Loops, Rings and a Lysine: A Nanobody Against a Polyhydroxyalkanoic Acid System Family Protein

The target is a polyhydroxyalkanoic acid system family protein from Bdellovibrionota.

Target sequence: MATYKRSIPIPGKTSAEIYDRISKAISKFQENDSGKFGKFDITTDAASKSVKLESSHVTADLQCMDGEVQLAGKLSFLASAFKSKIDSGINDWVAKAFQS

Starting nanobody, the first reference: DVQLVESGGGLVQPGGSLRLSCAASGRTISNNVMGWFRQAPGKEREFVVAILNGVVARDAVSLEGRFTISRDNAKNTVYLQINSLRPEDTAVYYCASDNPGSWGLGVTPEAYDYWGQGTLVTVSS

Every structure and every outcome described here was computed; none was measured in an assay, and whether any of these designs really binds is unknown.

The first design carried Leu52→Gly and Ala57→Tyr, both in CDR2. Together they were predicted to make binding much weaker, so the starting nanobody remained the reference. In that reference, Leu52 and Ala57 both rested against the target's Phe82, a helix residue. The model of the changed design gave no placement reliable enough to show what replaced those contacts. One possible reason is that the bulky tyrosine crowded a spot where small alanine had fitted, but the two substitutions were never separated.

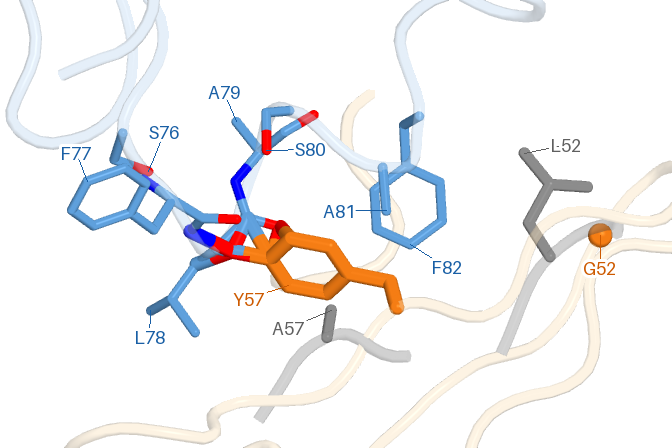
Leu52→Gly and Ala57→Tyr near target residues Leu78, Ala81 and Phe82, with the old side chains in gray, the new ones in orange and the target's residues in blue. Each close-up shows one of several predicted models, with close polar atoms joined by dashes; a bond that most other predictions lack is treated as absent in the text.

The second design combined Val33→Asp in CDR1 with Pro100→Gln in CDR3. It behaved in the predictions as a badly compromised binder, and the reference was kept. Val33 had lain against the target's Phe82 and Lys85, while Pro100 had offered a hydrogen bond from its backbone to Lys85. No dependable pose came back for the pair. Aspartate might have been expected to welcome Lys85, but it also put a charge beside the nonpolar ring of Phe82, which probably counted against it.

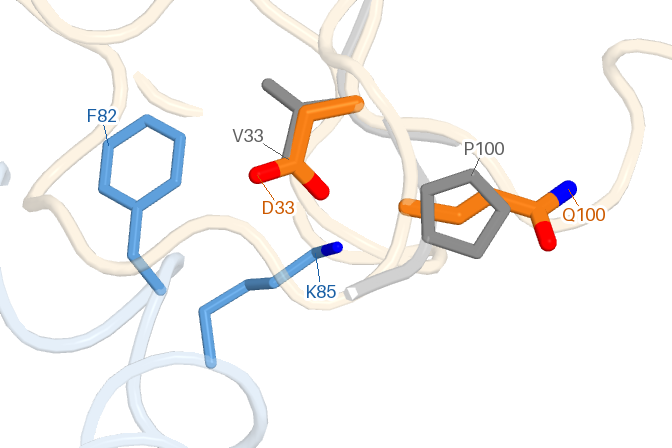
Val33→Asp and Pro100→Gln, laid onto the earlier design's pose, near target residues Phe82 and Lys85.

The third design paired Val56→Leu in CDR2 with Val107→Ile in CDR3. I'd call the pair a predicted winner for binding the target, and it became the new reference. Residue 56 made only a faint contact with the target's Ala81, before and after. Residue 107 kept its packing on His57 and Leu78 and added Phe82. That extra nonpolar contact from the slightly larger isoleucine may have helped, though the gain belongs to the pair.

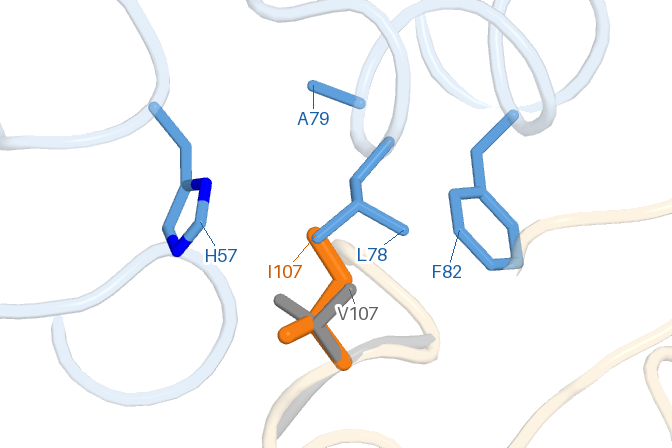
Val107→Ile near target residues His57, Leu78, Ala79 and Phe82.

The fourth design made four CDR3 substitutions: Asp98→Thr, Gly104→Glu, Leu105→Val and Tyr112→Phe. Predicted affinity for the target was greatly reduced, and the reference stood. Asp98 had formed a salt bridge with the target's Lys85. Gly104 had only grazed Lys36, Phe37, Phe82 and Lys85, and Tyr112 had no steady contact. Leu105 had shared a backbone-to-backbone hydrogen bond with Lys36 and packed among Phe37, His57, Val58, Ala79, Phe82 and Ile86. The new arrangement could not be modelled with confidence. Threonine carries no charge to pair with Lys85, a likely part of the loss, but four changes came at once.

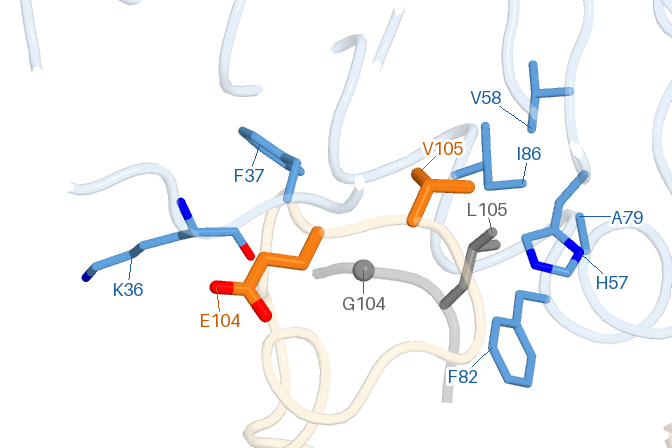
Leu105→Val and Gly104→Glu near target residues Lys36, Phe37, His57, Phe82 and Ile86.

The fifth design carried Pro100→Lys and Gly104→Arg, again in CDR3. With the reference as the baseline, the pair was predicted to lower affinity by a wide margin, and it was not carried forward. Both original residues touched the target only lightly, Pro100 at Lys85 and Gly104 at Lys36, Phe37, Phe82 and Lys85. No trustworthy pose was obtained. Both newcomers are positively charged and were placed close to target lysines, so repulsion between like charges is a reasonable inference.

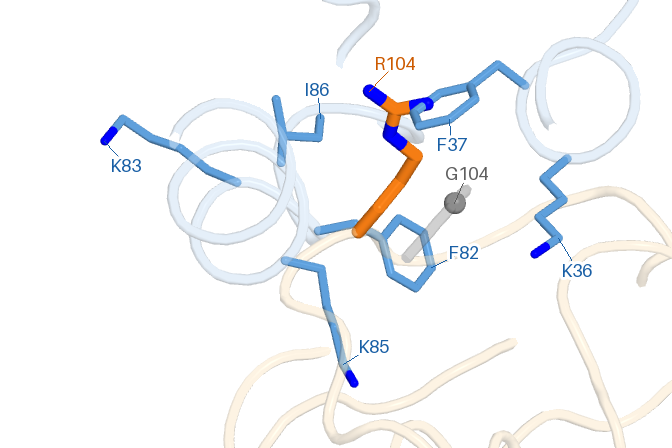
Gly104→Arg, laid onto the earlier design's pose, near target residues Lys36, Phe37, Phe82 and Lys85.

The sixth design held two conservative substitutions, Val33→Ile in CDR1 and Leu52→Met in CDR2. They were expected to make binding weaker, and the reference was unchanged. Here the pose was clear: both new side chains still packed on the target's Phe82 and Lys85, just as the old ones had. The one listed loss was nearby, where the binder's Ala50 no longer reached Phe82. The longer side chains may have disturbed that close fit, but the contacts explain the result only in part.

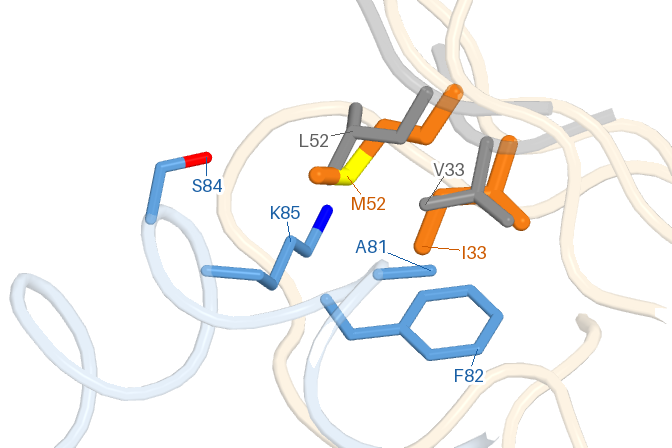
Leu52→Met and Val33→Ile near target residues Ala81, Phe82, Ser84 and Lys85.

The seventh design spanned two loops, with Asp59→Leu in CDR2 and Leu105→Asn, Glu110→Asp and Ala111→Glu in CDR3. By prediction it was a severely compromised binder, and the reference stayed in place. Asp59 and Ala111 had made only marginal contacts, with the target's Leu78 and Lys36 respectively, while Glu110 had packed on Gly35 and Lys36. Leu105 had been the most deeply engaged of the four, in its mostly nonpolar setting between Phe37 and Ile86. The model found no firm position for the replacements. A polar asparagine suits such surroundings poorly, which may be one cause among several.

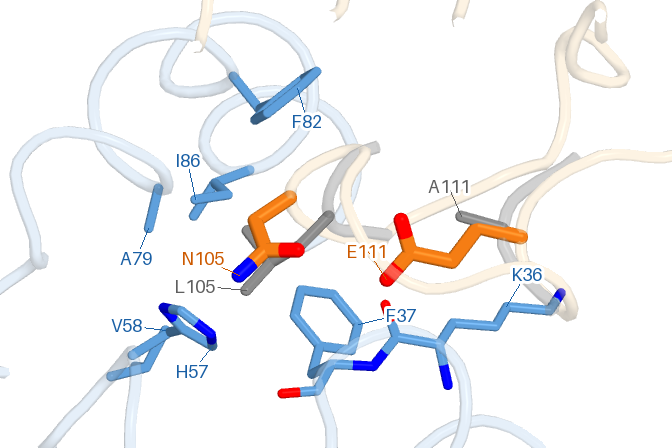
Leu105→Asn and Ala111→Glu, laid onto the earlier design's pose, near target residues Lys36, Phe37, His57, Phe82 and Ile86.

The eighth design joined Arg58→Val in CDR2 to Leu105→Phe in CDR3. I'd call it a clear loser for binding the target, on the predictions, and the reference held. The binder's new Val58 did pack on the target's Leu78 and Ala81, where arginine had scarcely met Leu78. Phe105 kept the backbone hydrogen bond with Lys36 and most of its neighbors, but exchanged Phe82 for Leu75. Meanwhile Ala50 and Ala57 lost Phe82, and Val55 lost Ala81. The larger ring at 105 may have pushed CDR2 out of place, so that local gains cost more elsewhere.

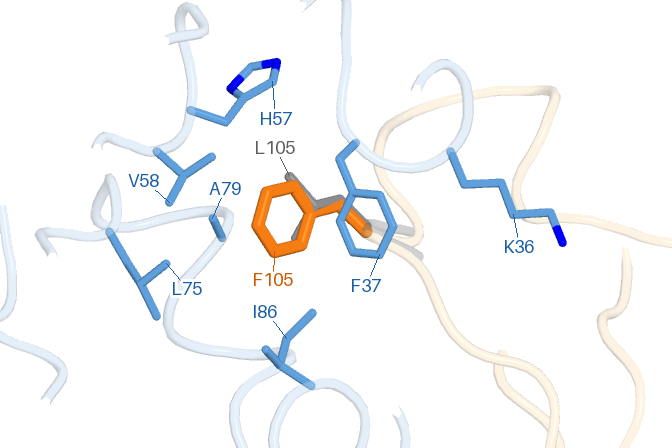
Leu105→Phe near target residues Phe37, His57, Leu75, Ala79 and Ile86.

The ninth design combined Leu56→Val, a return to the starting residue in CDR2, with Gly104→Leu in CDR3. Predicted affinity dropped sharply, and neither change was kept. Leu56 had just brushed the target's Ala81, and Gly104 had lightly met Lys36, Phe37, Phe82 and Lys85. The resulting pose was too uncertain to interpret. Glycine has no side chain, so leucine may simply have been too large for the space at 104.

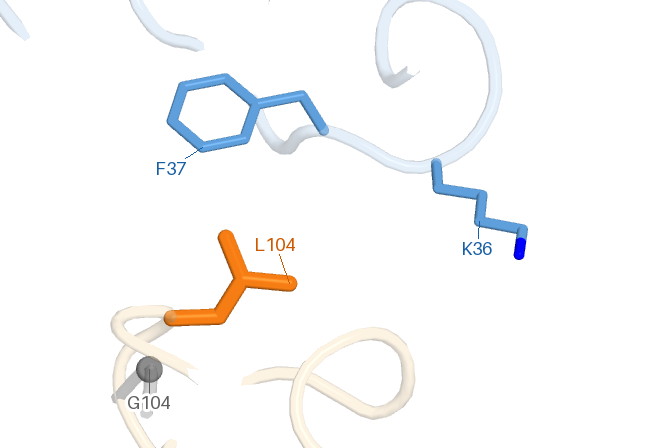
Gly104→Leu near target residues Lys36 and Phe37.

The tenth design placed two aromatic residues in CDR3, Gly106→Phe and Thr108→Tyr. Measured against the reference, the pair was predicted to raise affinity for the target, and it became the new reference. Gly106 had hardly met Phe82; Phe106 packed on both Phe82 and Lys85. Thr108 had used its side chain to hydrogen-bond the backbone of Lys36. Tyr108 gave that up and packed on Phe37 and Gly38 instead. Leu105 lost Phe82 in the exchange. The added aromatic surface, set against a target rich in phenylalanine, plausibly outweighed these losses.

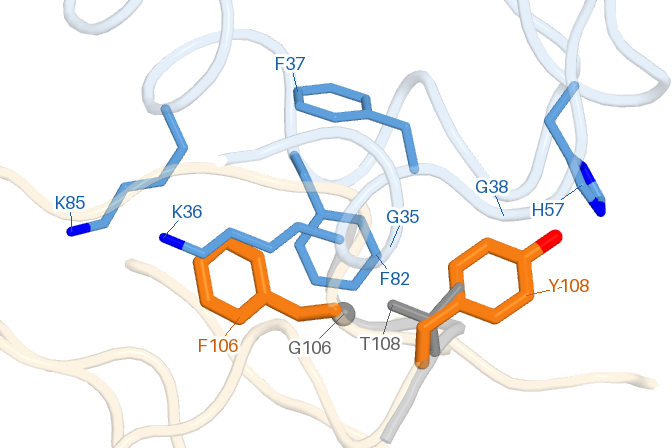
Thr108→Tyr and Gly106→Phe near target residues Lys36, Phe37, Gly38, Phe82 and Lys85.

The eleventh design changed four CDR3 residues: Gly101→Arg, Ser102→His, Leu105→Ala and Tyr108→Ile. Together they were predicted to make binding far weaker, and the reference remained. Gly101 had sat lightly by the target's Lys85, and Ser102 had given Lys85 a backbone hydrogen bond. Leu105 had held Lys36 through its backbone and packed on Phe37, His57, Val58 and Ala79, while Tyr108 had covered Phe37 and Gly38. No pose could be relied on. Arginine beside Lys85 brings like charges together, one likely fault in a crowded set of changes.

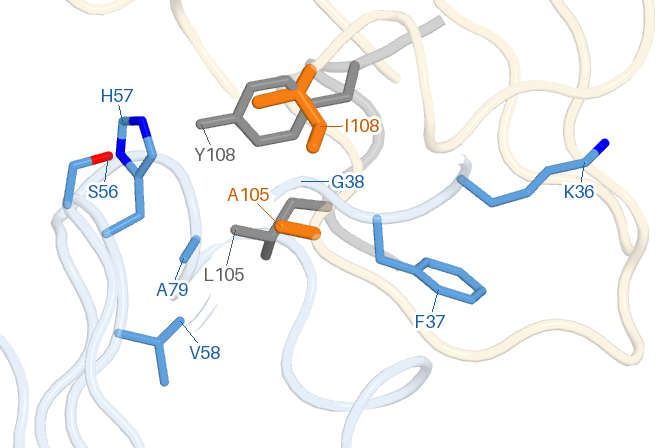
Leu105→Ala and Tyr108→Ile near target residues Lys36, Phe37, Gly38, His57 and Val58.

The twelfth design introduced Leu52→Phe in CDR2 and Asn99→Tyr in CDR3. In the predictions it behaved as a strongly compromised binder, and the reference was retained. Phe52 still packed on the target's Phe82 and Lys85, and Tyr99 moved its faint contact from Lys85 to Phe37. Around them, Leu105 gained Phe40, and Phe106 gained Leu78 and Ala79. Against that, Trp103 lost Phe29, and Leu105 lost both Val58 and its backbone hydrogen bond with Lys36. Two bulky rings may have shifted CDR3 from its better position.

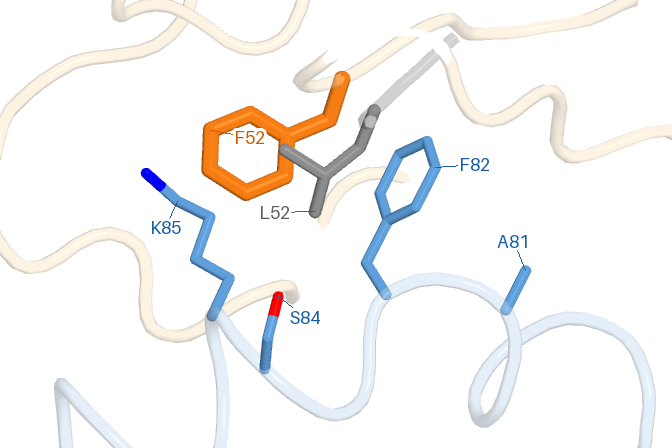
Leu52→Phe near target residues Ala81, Phe82, Ser84 and Lys85.

The thirteenth design contained Val33→Pro in CDR1, Leu52→Thr and Leu56→Ile in CDR2, and Tyr108→Lys in CDR3. I'd call the set a heavy loser for binding the target, as modelled, and the reference did not move. Val33 had packed on the target's Lys85, Leu52 on Phe82 and Lys85, and Tyr108 on Phe37 and Gly38; Leu56 had only skimmed Ala81. The model settled on no convincing pose. Lysine at 108 swaps an aromatic ring for a charge beside Phe37, which may have contributed.

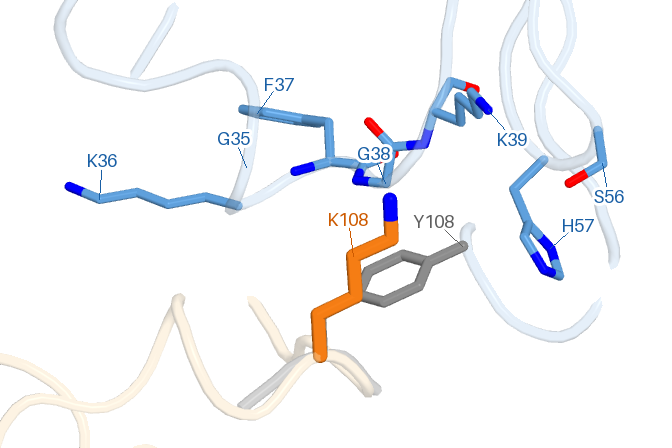
Tyr108→Lys, laid onto the earlier design's pose, near target residues Lys36, Phe37, Gly38 and His57.

The fourteenth design combined Leu52→Ser and Leu56→Val in CDR2 with Leu105→Ile and Ile107→Val in CDR3. Predicted affinity for the target improved, and this design became the new reference. Positions 56 and 107 thereby returned to their starting residues. Ser52 kept Phe82 but let go of Lys85. Val56 still made a slight contact with Ala81, Ile105 preserved every contact of Leu105, and Val107 stayed on His57 and Leu78. The listed contacts do not explain the gain, and no single substitution can claim it.

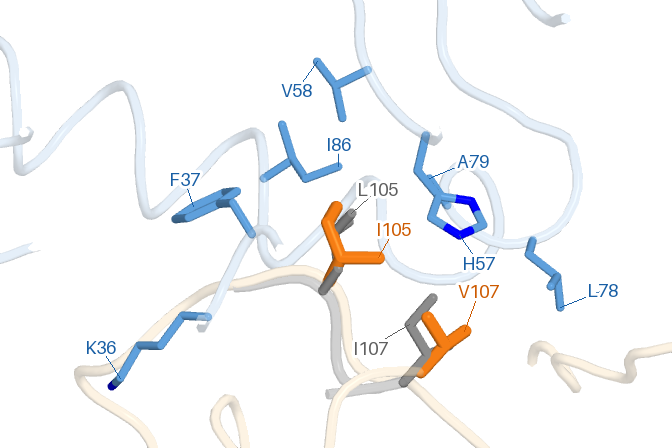
Leu105→Ile and Ile107→Val near target residues Lys36, Phe37, His57, Leu78 and Ala79.

The fifteenth design altered two CDR2 neighbors, Ala50→Glu and Ser52→Phe. Relative to the reference, the pair was predicted to lower affinity greatly, and it was set aside. Both original residues were small and packed on the target's Phe82. Their replacements could not be placed with any certainty. Glutamate sets a charge against that nonpolar ring, a probable handicap, although the phenylalanine arrived with it.

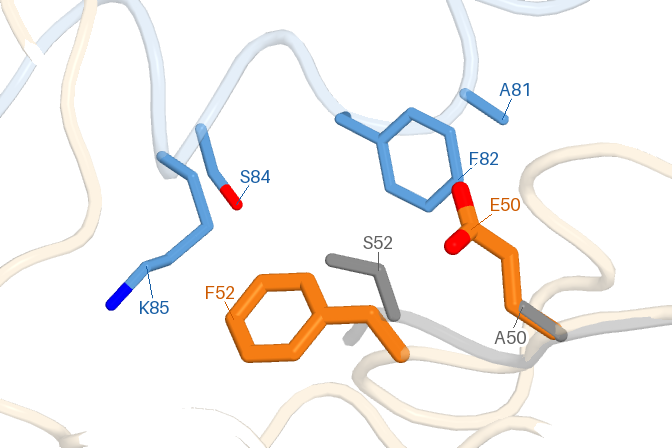
Ser52→Phe and Ala50→Glu, laid onto the earlier design's pose, near target residues Ala81, Phe82, Ser84 and Lys85.

The sixteenth design carried Val56→Asn in CDR2 and Gly104→Thr, Tyr108→Asn and Glu110→Lys in CDR3. These changes were expected to make binding much weaker, and the reference was kept. Tyr108 had packed on the target's Phe37, Gly38 and His57, and Glu110 on Gly35. Val56 and Gly104 had made slight contacts, the first with Ala81, the second with Lys36 and Phe37. The model offered no secure view of the new interface. Asparagine lacks the aromatic surface that tyrosine had laid on Phe37, a plausible share of the loss.

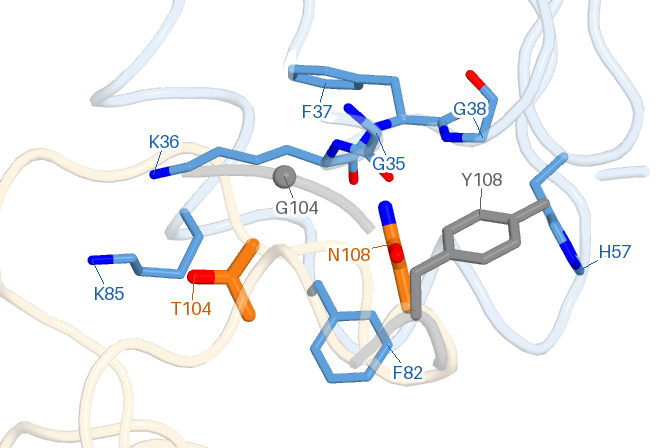
Tyr108→Asn and Gly104→Thr, laid onto the earlier design's pose, near target residues Lys36, Phe37, Gly38 and His57.

The seventeenth design brought together Ser52→Asp and Val56→Thr in CDR2 with Asp98→Leu and Tyr108→Phe in CDR3. It behaved, by prediction, as a gravely compromised binder, and the reference again stood. Ser52 had packed on the target's Phe82, Val56 had barely met Ala81, and Tyr108 had covered Phe37, Gly38 and His57. Asp98 had held the salt bridge with Lys85. No pose was firm enough to compare. Leucine cannot form that salt bridge, which probably hurt; the effect of removing only tyrosine's hydroxyl cannot be judged from this mixture.

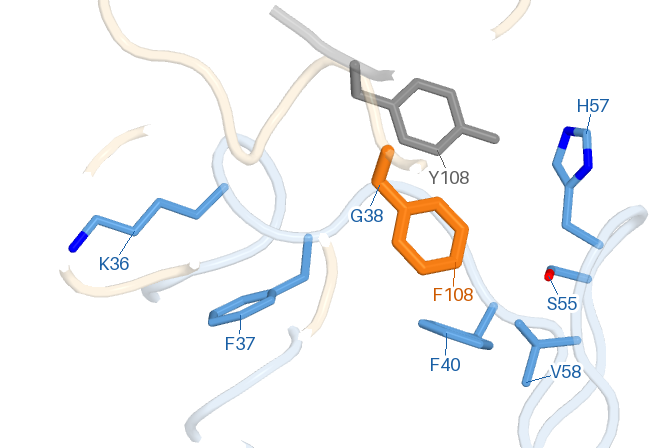
Tyr108→Phe near target residues Lys36, Phe37, Gly38, His57 and Val58.

The best design overall was therefore the fourteenth, predicted to bind far better than the starting nanobody. It differs from the start by Leu52→Ser, Leu105→Ile, Gly106→Phe and Thr108→Tyr.

Final sequence: DVQLVESGGGLVQPGGSLRLSCAASGRTISNNVMGWFRQAPGKEREFVVAISNGVVARDAVSLEGRFTISRDNAKNTVYLQINSLRPEDTAVYYCASDNPGSWGIFVYPEAYDYWGQGTLVTVSS

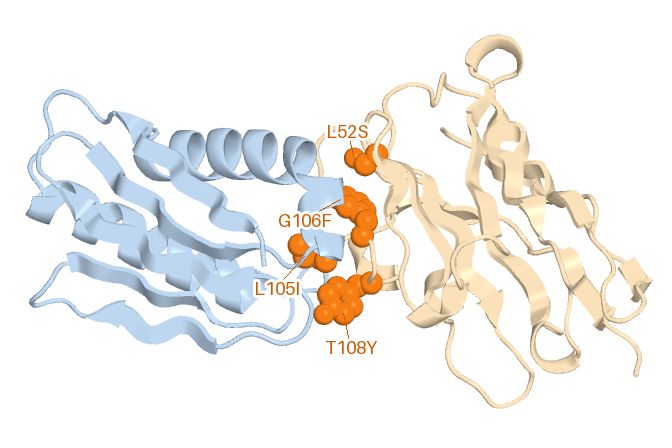
The whole final complex, with the target in pale blue, the binder in pale orange and the side chains that differ from the start as orange spheres.

What this target wants, as far as the predictions show, is a CDR3 that does most of the work and a compact CDR2 beside it. Trp103, never varied, lies among the target's Phe29, Phe37, Gly89, Ile90 and Trp93, and is best left alone. Position 98 favors an acid to pair with Lys85; both designs that removed it fared far worse, though always with other changes. Position 105 favors leucine or isoleucine amid Phe37, His57, Val58 and Ala79, since designs with valine, alanine, asparagine or phenylalanine there all lost. Phenylalanine at 106 and tyrosine at 108 arrived together in a successful design, and every later replacement of Tyr108 sat in a losing set.

Against Phe82, the predictions favor small, uncharged residues at 50 and 57 and valine at 33. Serine at 52 belongs to the best design, but leucine served earlier, so its own merit is unsettled. Positions 56 and 107 accepted either valine or a slightly larger aliphatic residue in improved designs. Glycine at 104 looks worth keeping, because glutamate, arginine, leucine and threonine all appeared only in designs that fell far behind. The things to avoid are added positive charge near Lys85, charge pressed against Phe82, and extra bulk where the loops already fit closely. Since most substitutions were tried in groups, these are leanings to test one at a time, not settled rules.